An aspartate on a helix, its charge set beside two leucines and a methionine, was the most distinctive residue of the site on this ArsR family transcriptional regulator from Planctomycetia. Both chains of the starting antibody Fv converged on it.

Target sequence: MTAAMSQPSEPSDVPGVDACASYLKALADPHRLQIIRALQQGAMSVSDIALLLELEIANASHHLRVLYHAQIVTTHKEGKFVYYDLNPAFLKSKAASSFDFGCCKFDLRNLE

Starting Fv: VH: QVQLQQSRAELARPGASVKMSCKASGYTATYLPMQWVKQRPGQALEWIGYIIPANGETKNNQKFKDKATLTADKSSSTAYMQLSSLTSDDSAVYYCARYVDVNEYWGQGTTLTVSS VL: DIVLTQSPAILSVTPGDSVSLSCRASQSVLKLLHWYQQRSHESPRLLITYAKHLASGIPSRFSGNGSGTDFTLNINSVETEDFGMYFCQQGAYLPSTFGGGTKLEIK

Predicted complex (target, then binder):
Amino acid sequence: MTAAMSQPSEPSDVPGVDACASYLKALADPHRLQIIRALQQGAMSVSDIALLLELEIANASHHLRVLYHAQIVTTHKEGKFVYYDLNPAFLKSKAASSFDFGCCKFDLRNLE
Amino acid sequence: QVQLQQSRAELARPGASVKMSCKASGYTATYLPMQWVKQRPGQALEWIGYIIPANGETKNNQKFKDKATLTADKSSSTAYMQLSSLTSDDSAVYYCARYVDVNEYWGQGTTLTVSS
Amino acid sequence: DIVLTQSPAILSVTPGDSVSLSCRASQSVLKLLHWYQQRSHESPRLLITYAKHLASGIPSRFSGNGSGTDFTLNINSVETEDFGMYFCQQGAYLPSTFGGGTKLEIK
């Protein structure tokens, strides 16, 4: 009966513990870090990601869904294809290669 | 059958500006980047930057930040590049290109000659 | 900026020869390395994407391999239409950069 459905933490504050944990869980996989690194150049389809990571489409789609549910990536359609892109809300730092979740920053320049 | 048709060759004097175009047909993706590339004769390709027509977002190579201005008109499926303060170093072929789901499409190039 | 160093600069061959072209990146670009062909007076043409995957319509005599910093384009049994320039491009870091190219010419 509470207002537990209220907004995430205020923009001027760090995210709540649940949101922060969600971001960290989504990044805790080598393939998902490689996806993030690749998306810094621009949006990619599931087919692009599958080729890059040498994965079956279903497995690449799984990784992208994990990132999407954590709000780290966004999607858009172009014709019959779905493209994934980095969520610009986390790219507020002037370093194009870093994410700012409020609770932490990730520097992606040195990932392989 | 995506096609990118670029505007015709340009001849310009030093100090002038030119604006060239790249019209997309067959596939009018507005959320995918349109890229621009420079090639001087006998030299490697140089990435200038891209524009996303849907929202006008650009990314520019720092080398071209004050040289090239990228715009787009999504209603006509046309991207534009304006080159300012022309010098002989700007004489090159300029290409537009778009990558769509593991395919890449290139315009035919626009040749710019800058001579006094 | 990531420097891509292609070697050799010029490769002179006879049709039917098999060749390998090298591209070395100044730091890891993972598998975001692409190969282009450019014939005289033509636009570039994508040959290989993501280090090893043939682009649509590219003959199987072309192949690519590599990851990280060292990449190779192979042409098995060169044909007369294969002469021209070959460039590698990295897509892992902004600004995207190209190699200086390898000229494949008839001996």
């Amino acid at each position: 009966m509470t207002a537990a459905m209220s907004q995430p933490s205020e923009p001027s504050d760090v995210p709540g513990v649940d949101a922060c944990a969600s971001y960290l869980k989504a990044l805790a996989d080598p393939h998902r870090l490689q996806i993030i690194r690749a998306l810094q150049q621009g949006a990619m389809s599931v087919s692009d990601i599958a080729l890059l990571l040498e994965l079956e489409i279903a497995n690449a789609s799984h990784h992208l869904r994990v990132l999407y549910h954590a709000q780290i990536v966004t999607t858009h359609k172009e014709g019959k294809f779905v493209y994934y892109d980095l969520n610009p809300a986390f790219l507020k730092s002037k370093a194009a290669s870093s994410f700012d979740f409020g609770c932490c920053k990730f520097d992606l320049r040195n990932l392989e | 059958q995506v096609q990118l048709q670029q505007s015709r060759a340009e001849l310009a004097r030093p100090g002038a500006s030119v604006k060239m175009s790249c019209k997309a047909s067959g596939y009018t993706a507005t959320y995918l980047p349109m890229q621009w590339v420079k090639q001087r004769p006998g030299q490697a390709l140089e990435w200038i930057g891209y524009i996303i027509p849907a929202n006008g977002e650009t990314k520019n190579n720092q080398k071209f930040k004050d040289k090239a201005t990228l715009t787009a008109d999504k209603s006509s499926s046309t991207a534009y590049m304006q080159l300012s303060s022309l010098t002989s170093d700007d004489s090159a072929v300029y290409y537009c290109a778009r990558y769509v789901d593991v395919n890449e499409y290139w315009g035919q190039g626009t040749t710019l000659t800058v001579s006094s | 900026d990531i420097v891509l160093t292609q070697s050799p600069a010029i490769l002179s061959v006879t049709p039917g020869d098999s060749v390998s072209l090298s591209c070395r990146a100044s730091q890891s670009v993972l598998k975001l390395l692409h190969w282009y062909q450019q014939r005289s007076h033509e636009s570039p043409r994508l040959l290989i994407t993501y280090a090893k995957h043939l682009a649509s319509g590219i003959p199987s005599r072309f192949s690519g391999n590599g990851s990280g910093t060292d990449f190779t384009l192979n042409i098995n049994s060169v044909e007369t239409e294969d002469f021209g320039m070959y460039f590698c491009q990295q897509g892992a870091y902004l600004p995207s950069t190209f190699g200086g190219g390898t000229k494949l010419e008839i001996k």

No binding was measured; all structures and outcomes were computed. Binder residues carry HC (heavy chain) or LC (light chain) and are numbered sequentially along each chain, while unprefixed residues belong to the target. Each candidate added swaps to the incumbent, the best design so far, and replaced it only if predicted to bind better.

## Candidate 1

LC Y50W + LC Y93R was read as a large loss in predicted affinity. LC Y50 had lain against M44, D48, L51 and L52, and LC Y93 had hydrogen-bonded to R37. The variant could not be placed reliably, leaving its contacts unknown.

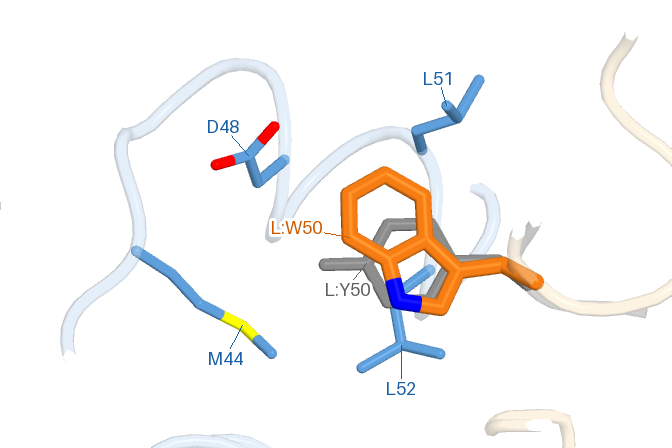
LC Y50W beside M44, D48, L51 and L52, with the old side chain gray, the new orange and target residues blue. Throughout, dashed lines are the polar contacts of just the one model drawn; the discussion ignores those that don't recur across predictions.

## Candidate 2

HC L32A + LC G91A moved predicted binding in neither direction. HC A32 still met Y83, suggesting that leucine's bulk was unnecessary, and LC A91 only grazed Q41, as glycine had.

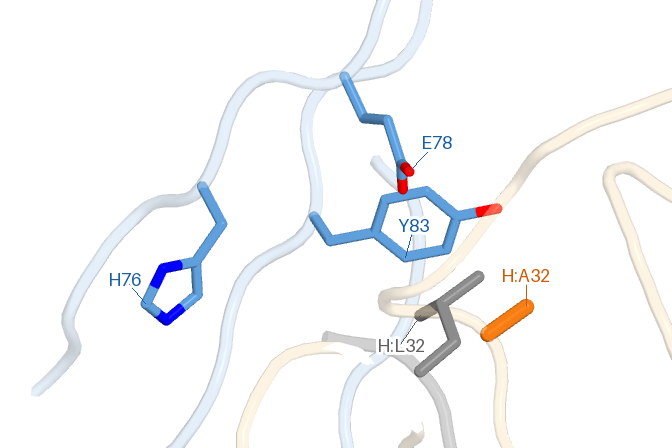
HC L32A with H76, E78 and Y83.

## Candidate 3

For modelled binding, HC Y27A + LC K31F was very harmful. The swaps removed a hydrogen bond to the E78 backbone and a salt bridge to E54, respectively. No dependable complex emerged, and either loss might have been responsible.

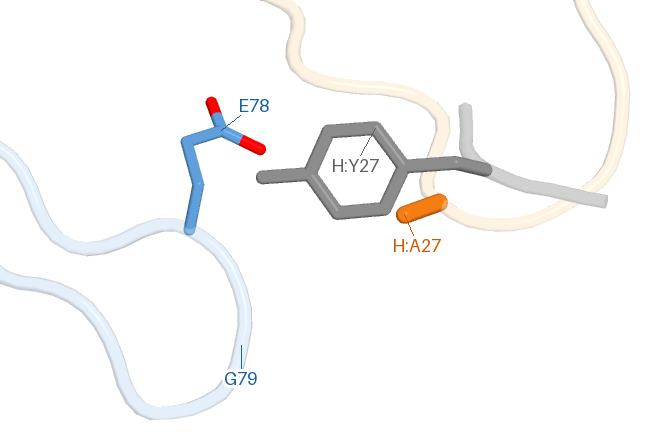
HC Y27A near E78 and G79.

## Candidate 4

HC D101W + LC Y50L was a large predicted loss for binding. HC D101 had hydrogen-bonded to S45 and rested against F81. Tryptophan may have crowded that spot, or leucine covered the L51 and L52 patch poorly, but no trustworthy pose was available to decide.

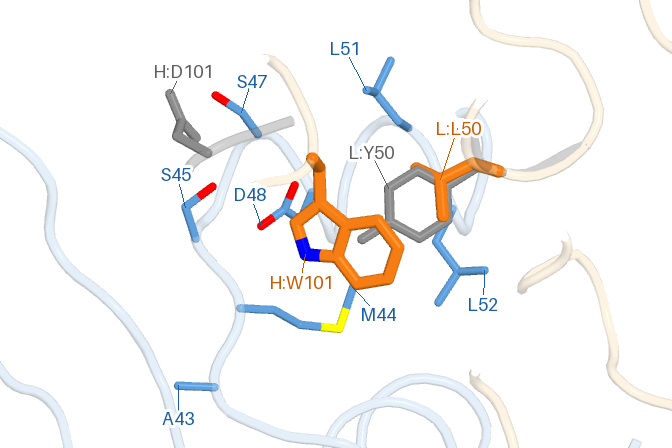
HC D101W + LC Y50L overlaid on the earlier pose, near S45, D48, L51 and L52.

## Candidate 5

Carrying HC Y31D + LC Y50N, the binder was predicted to bind far worse than the incumbent. HC Y31 had leaned on H76 and E78, where aspartate risked repulsion, while asparagine offered the target's leucines little nonpolar surface. Both explanations remained conjecture without a settled pose.

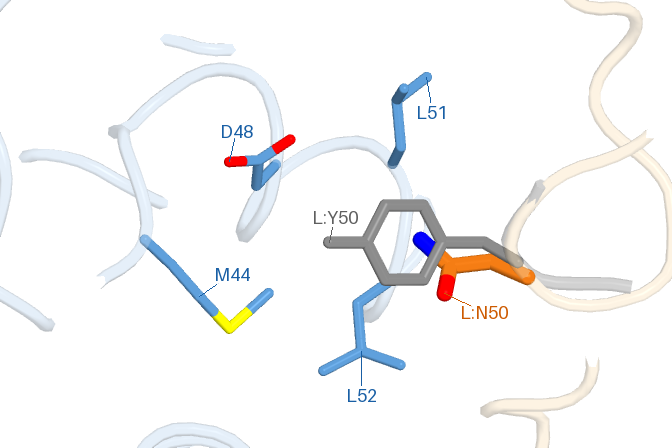
LC Y50N overlaid on the earlier pose, near M44, D48, L51 and L52.

## Candidate 6

LC S28T + LC Y93R appeared to make no real difference to computed affinity. Neither new residue held a steady contact, and the tyrosine's hydrogen bond to R37 vanished. This tolerance pointed to LC Y50W as the likelier problem in candidate 1.

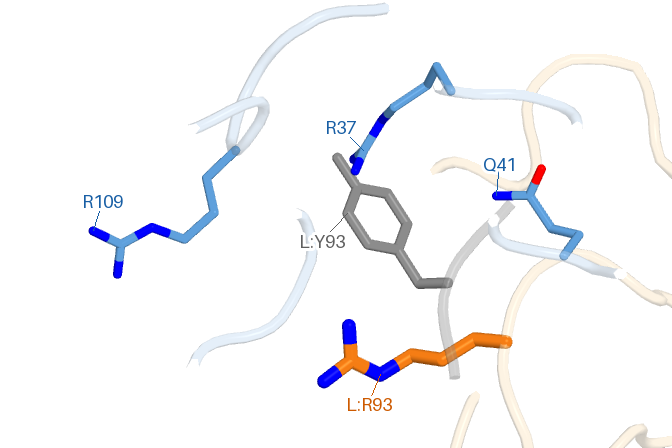
LC Y93R with R37, Q41 and R109.

## Candidate 7

With LC S28R + LC L32Y, predicted binding stayed level. LC R28 merely brushed E112, and LC Y32 kept L52 while exchanging A38 for Q41. Nearby, LC Y50 lost touch with M44 and L51.

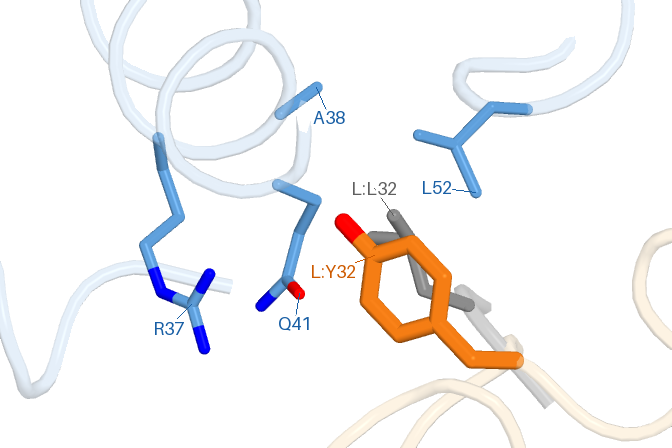
LC L32Y among R37, A38, Q41 and L52.

## Candidate 8

For predicted binding, HC Y31W + LC A92G was beneficial, and both swaps were carried forward. HC W31 retained the H76 contact and the backbone hydrogen bond to E78, while LC G92 remained peripheral. Elsewhere, HC Y50 engaged Q40 and Q41, LC S28 bonded to R37, and HC D101 lost both its S45 bond and its unfavorable closeness to D48. The benefit may have come from this wider resettling.

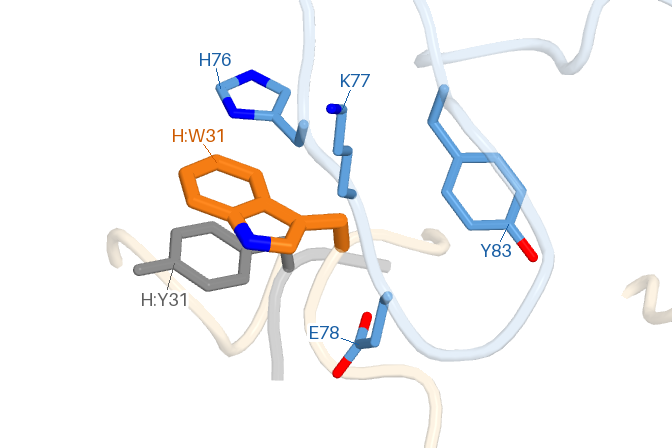
HC Y31W with H76, K77, E78 and Y83.

## Candidate 9

LC V29E + LC S96T was a loss for modelled binding. Faint contacts with R37 and Q41 disappeared and the pose shifted, undoing the recent gains at HC Y50 and LC S28. The original residues possibly helped to shape their loops.

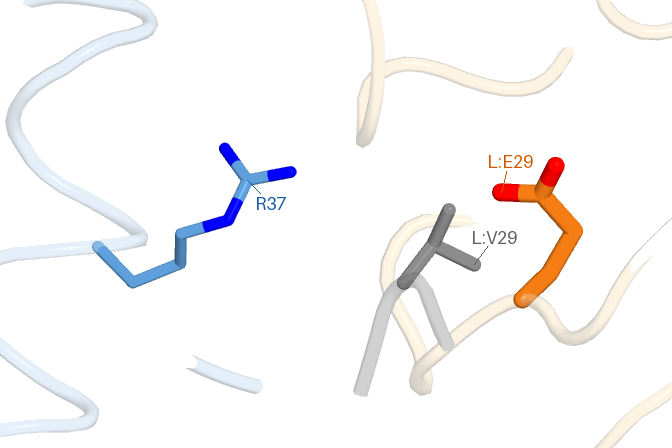
LC V29E beside R37.

## Candidate 10

Carrying LC K31R + LC Y50K, the Fv was expected to bind worse than the incumbent. LC K50 formed a salt bridge with D48 but gave up M44, while LC R31 lost the bridge to E54. The new ion pair apparently did not repay these losses.

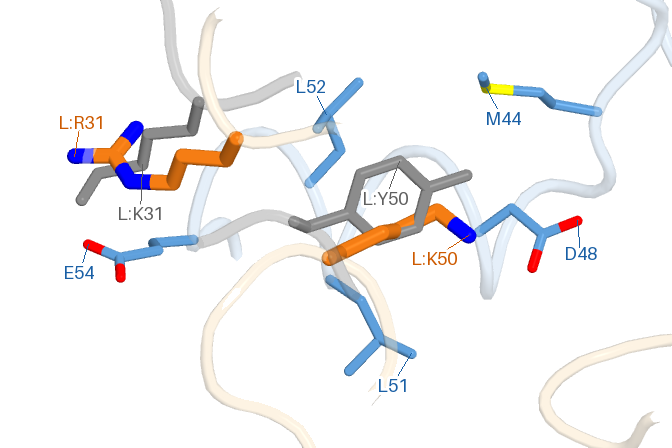
LC K31R + LC Y50K with M44, D48, L51, L52 and E54.

## Candidate 11

The reading for LC S28L + LC Y50R was a steep fall in predicted affinity. Leucine lacked the hydroxyl of LC S28, which had hydrogen-bonded to E112, and arginine replaced an aromatic ring at a largely nonpolar patch. The resulting pose was too uncertain to interpret.

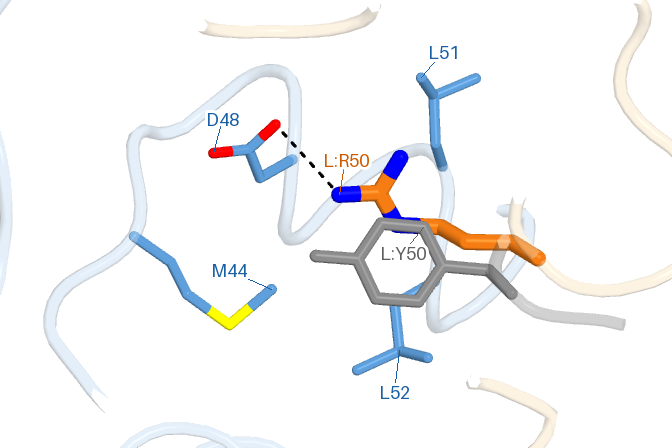
LC Y50R with M44, D48, L51 and L52.

## Candidate 12

HC V100Q + LC G91V moved predicted binding upward, giving a new incumbent. LC V91 kept its backbone hydrogen bond to Q41 and added packing there, while LC S28 and LC L30 reached L111. Neither HC V100 nor HC Q100 touched the target steadily, although an indirect contribution remained possible.

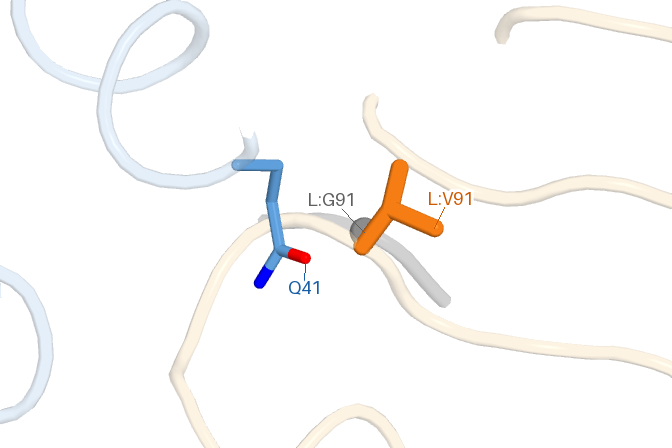
LC G91V beside Q41.

## Candidate 13

For computed binding, HC W31Y + LC V91H was harmful. HC Y31 gained Y83 but lost the backbone hydrogen bond to E78. LC H91 met Q41 as valine had, yet the light chain's L111 contacts lapsed, so either swap could have carried the cost.

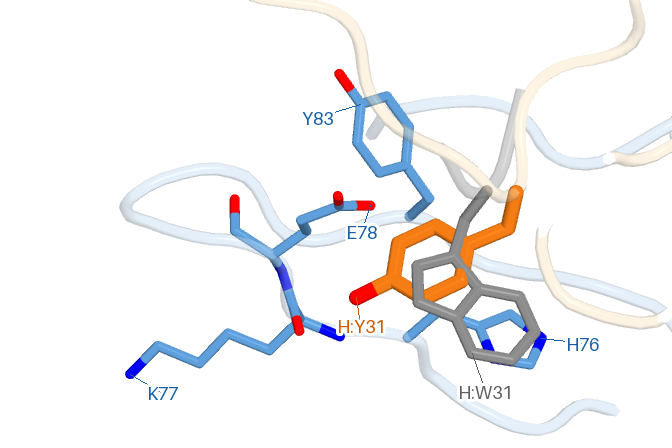
HC W31Y with H76, K77, E78 and Y83.

## Candidate 14

HC L32A + HC Y99K was a predicted gain for binding, and both swaps were kept. HC K99 replaced a hydrogen bond to D48 with a salt bridge, HC A32 stayed against Y83, and HC P33 gained A43. Since HC L32A had belonged to a neutral pair earlier, charge pairing was the likelier cause, though the backgrounds differed.

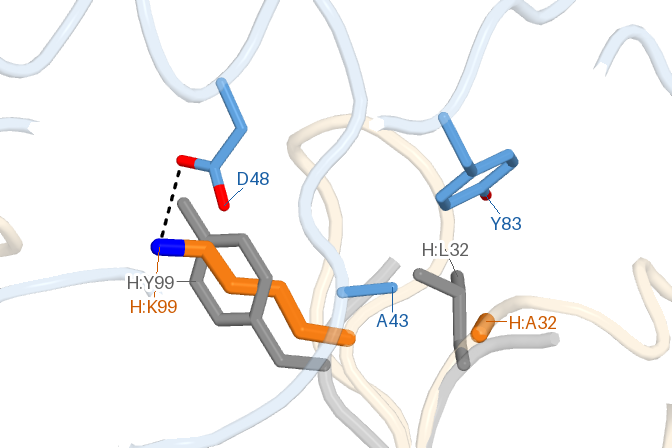
HC L32A + HC Y99K with A43, D48 and Y83.

## Candidate 15

Carrying HC V102G + HC E104M, the binder was modelled to bind like the incumbent. HC G102 traded packing against S47 and D48 for a backbone hydrogen bond to D48, perhaps offsetting the bonds HC D101 lost to S45 and S47. HC M104, like the glutamate, made no lasting contact.

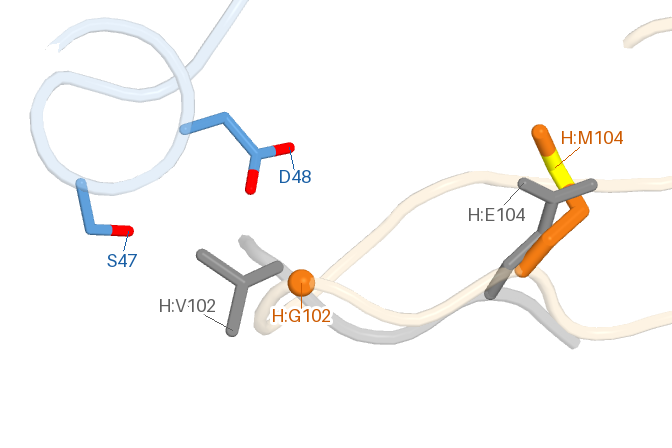
HC V102G + HC E104M with S47 and D48.

## Candidate 16

HC P33K + LC Y93N was read as leaving predicted affinity essentially unchanged. HC K33 exchanged contact with G42 and A43 for a hydrogen bond to the Q41 backbone. LC N93 preserved the bonds to R37 and Q41, again suggesting that this ring was dispensable.

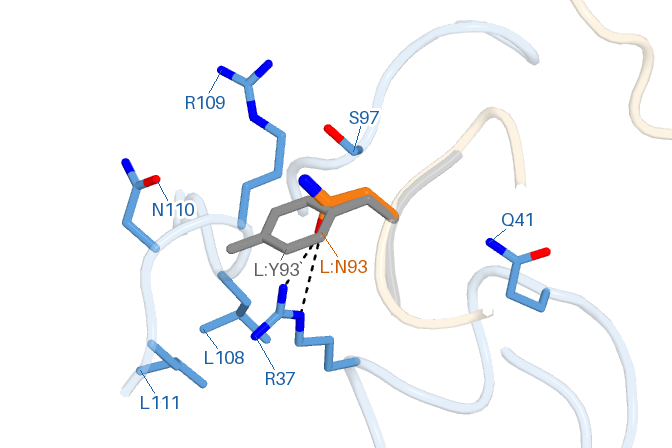
LC Y93N near R37, Q41, R109 and N110.

## Candidate 17

With HC A32Y + LC L30F, predicted binding went downward. HC Y32 hydrogen-bonded to S45 and D48, but HC K99 lost its packing there and HC D101 approached the like charge of D48. LC F30 left R37 and L111 for Q34, L52 and L53. The larger rings seemed to gain contacts by disturbing better ones.

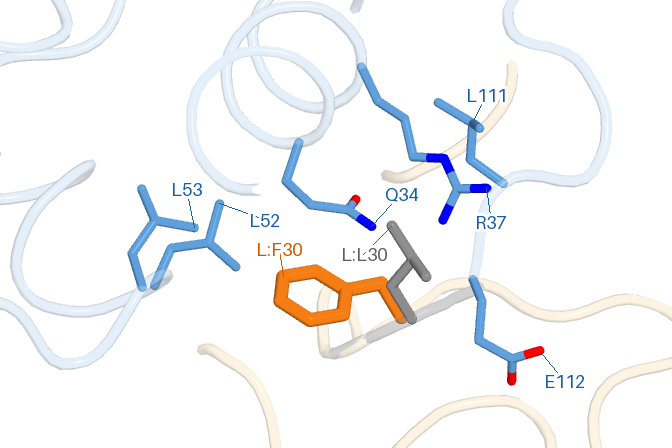
LC L30F among Q34, R37, L52, L53, L111 and E112.

## The resulting design

Candidate 14 was the best overall, with a confidently modelled interface and far better predicted binding than the start. It carried HC Y31W + HC L32A + HC Y99K + HC V100Q + LC G91V + LC A92G.

Final Fv: VH: QVQLQQSRAELARPGASVKMSCKASGYTATWAPMQWVKQRPGQALEWIGYIIPANGETKNNQKFKDKATLTADKSSSTAYMQLSSLTSDDSAVYYCARKQDVNEYWGQGTTLTVSS VL: DIVLTQSPAILSVTPGDSVSLSCRASQSVLKLLHWYQQRSHESPRLLITYAKHLASGIPSRFSGNGSGTDFTLNINSVETEDFGMYFCQQVGYLPSTFGGGTKLEIK

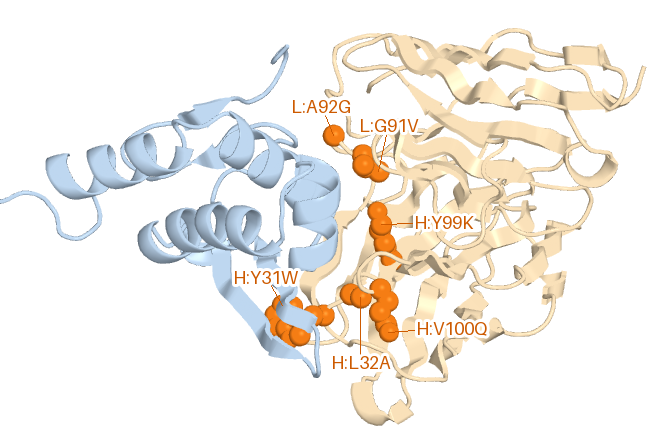
The final complex, with the target pale blue, the binder pale orange and side chains changed from the start as orange spheres.

## What the target favored

Because swaps came in pairs, preferences at single positions remained inferences. Around D48, the predictions favored lysine at HC 99 to pair with the charge, and tyrosine at LC 50 to cover the neighboring L51 and L52. Every candidate that replaced this tyrosine fared worse.

On the target's strands, they favored tryptophan at HC 31 against H76, E78 and Y83, with HC Y27 bonding to the E78 backbone and HC D101 to S45. Alanine sufficed at HC 32. On the helices, they favored lysine at LC 31 for E54, valine at LC 91 for Q41 and leucine at LC 30 for R37, whereas LC 93, HC 33 and HC 102 tolerated change.

The predictions disfavored designs with bulky rings at HC 32, HC 101 or LC 30, or acids at HC 31 or LC 29. They also suggested avoiding new contacts that push a binder carboxylate toward D48.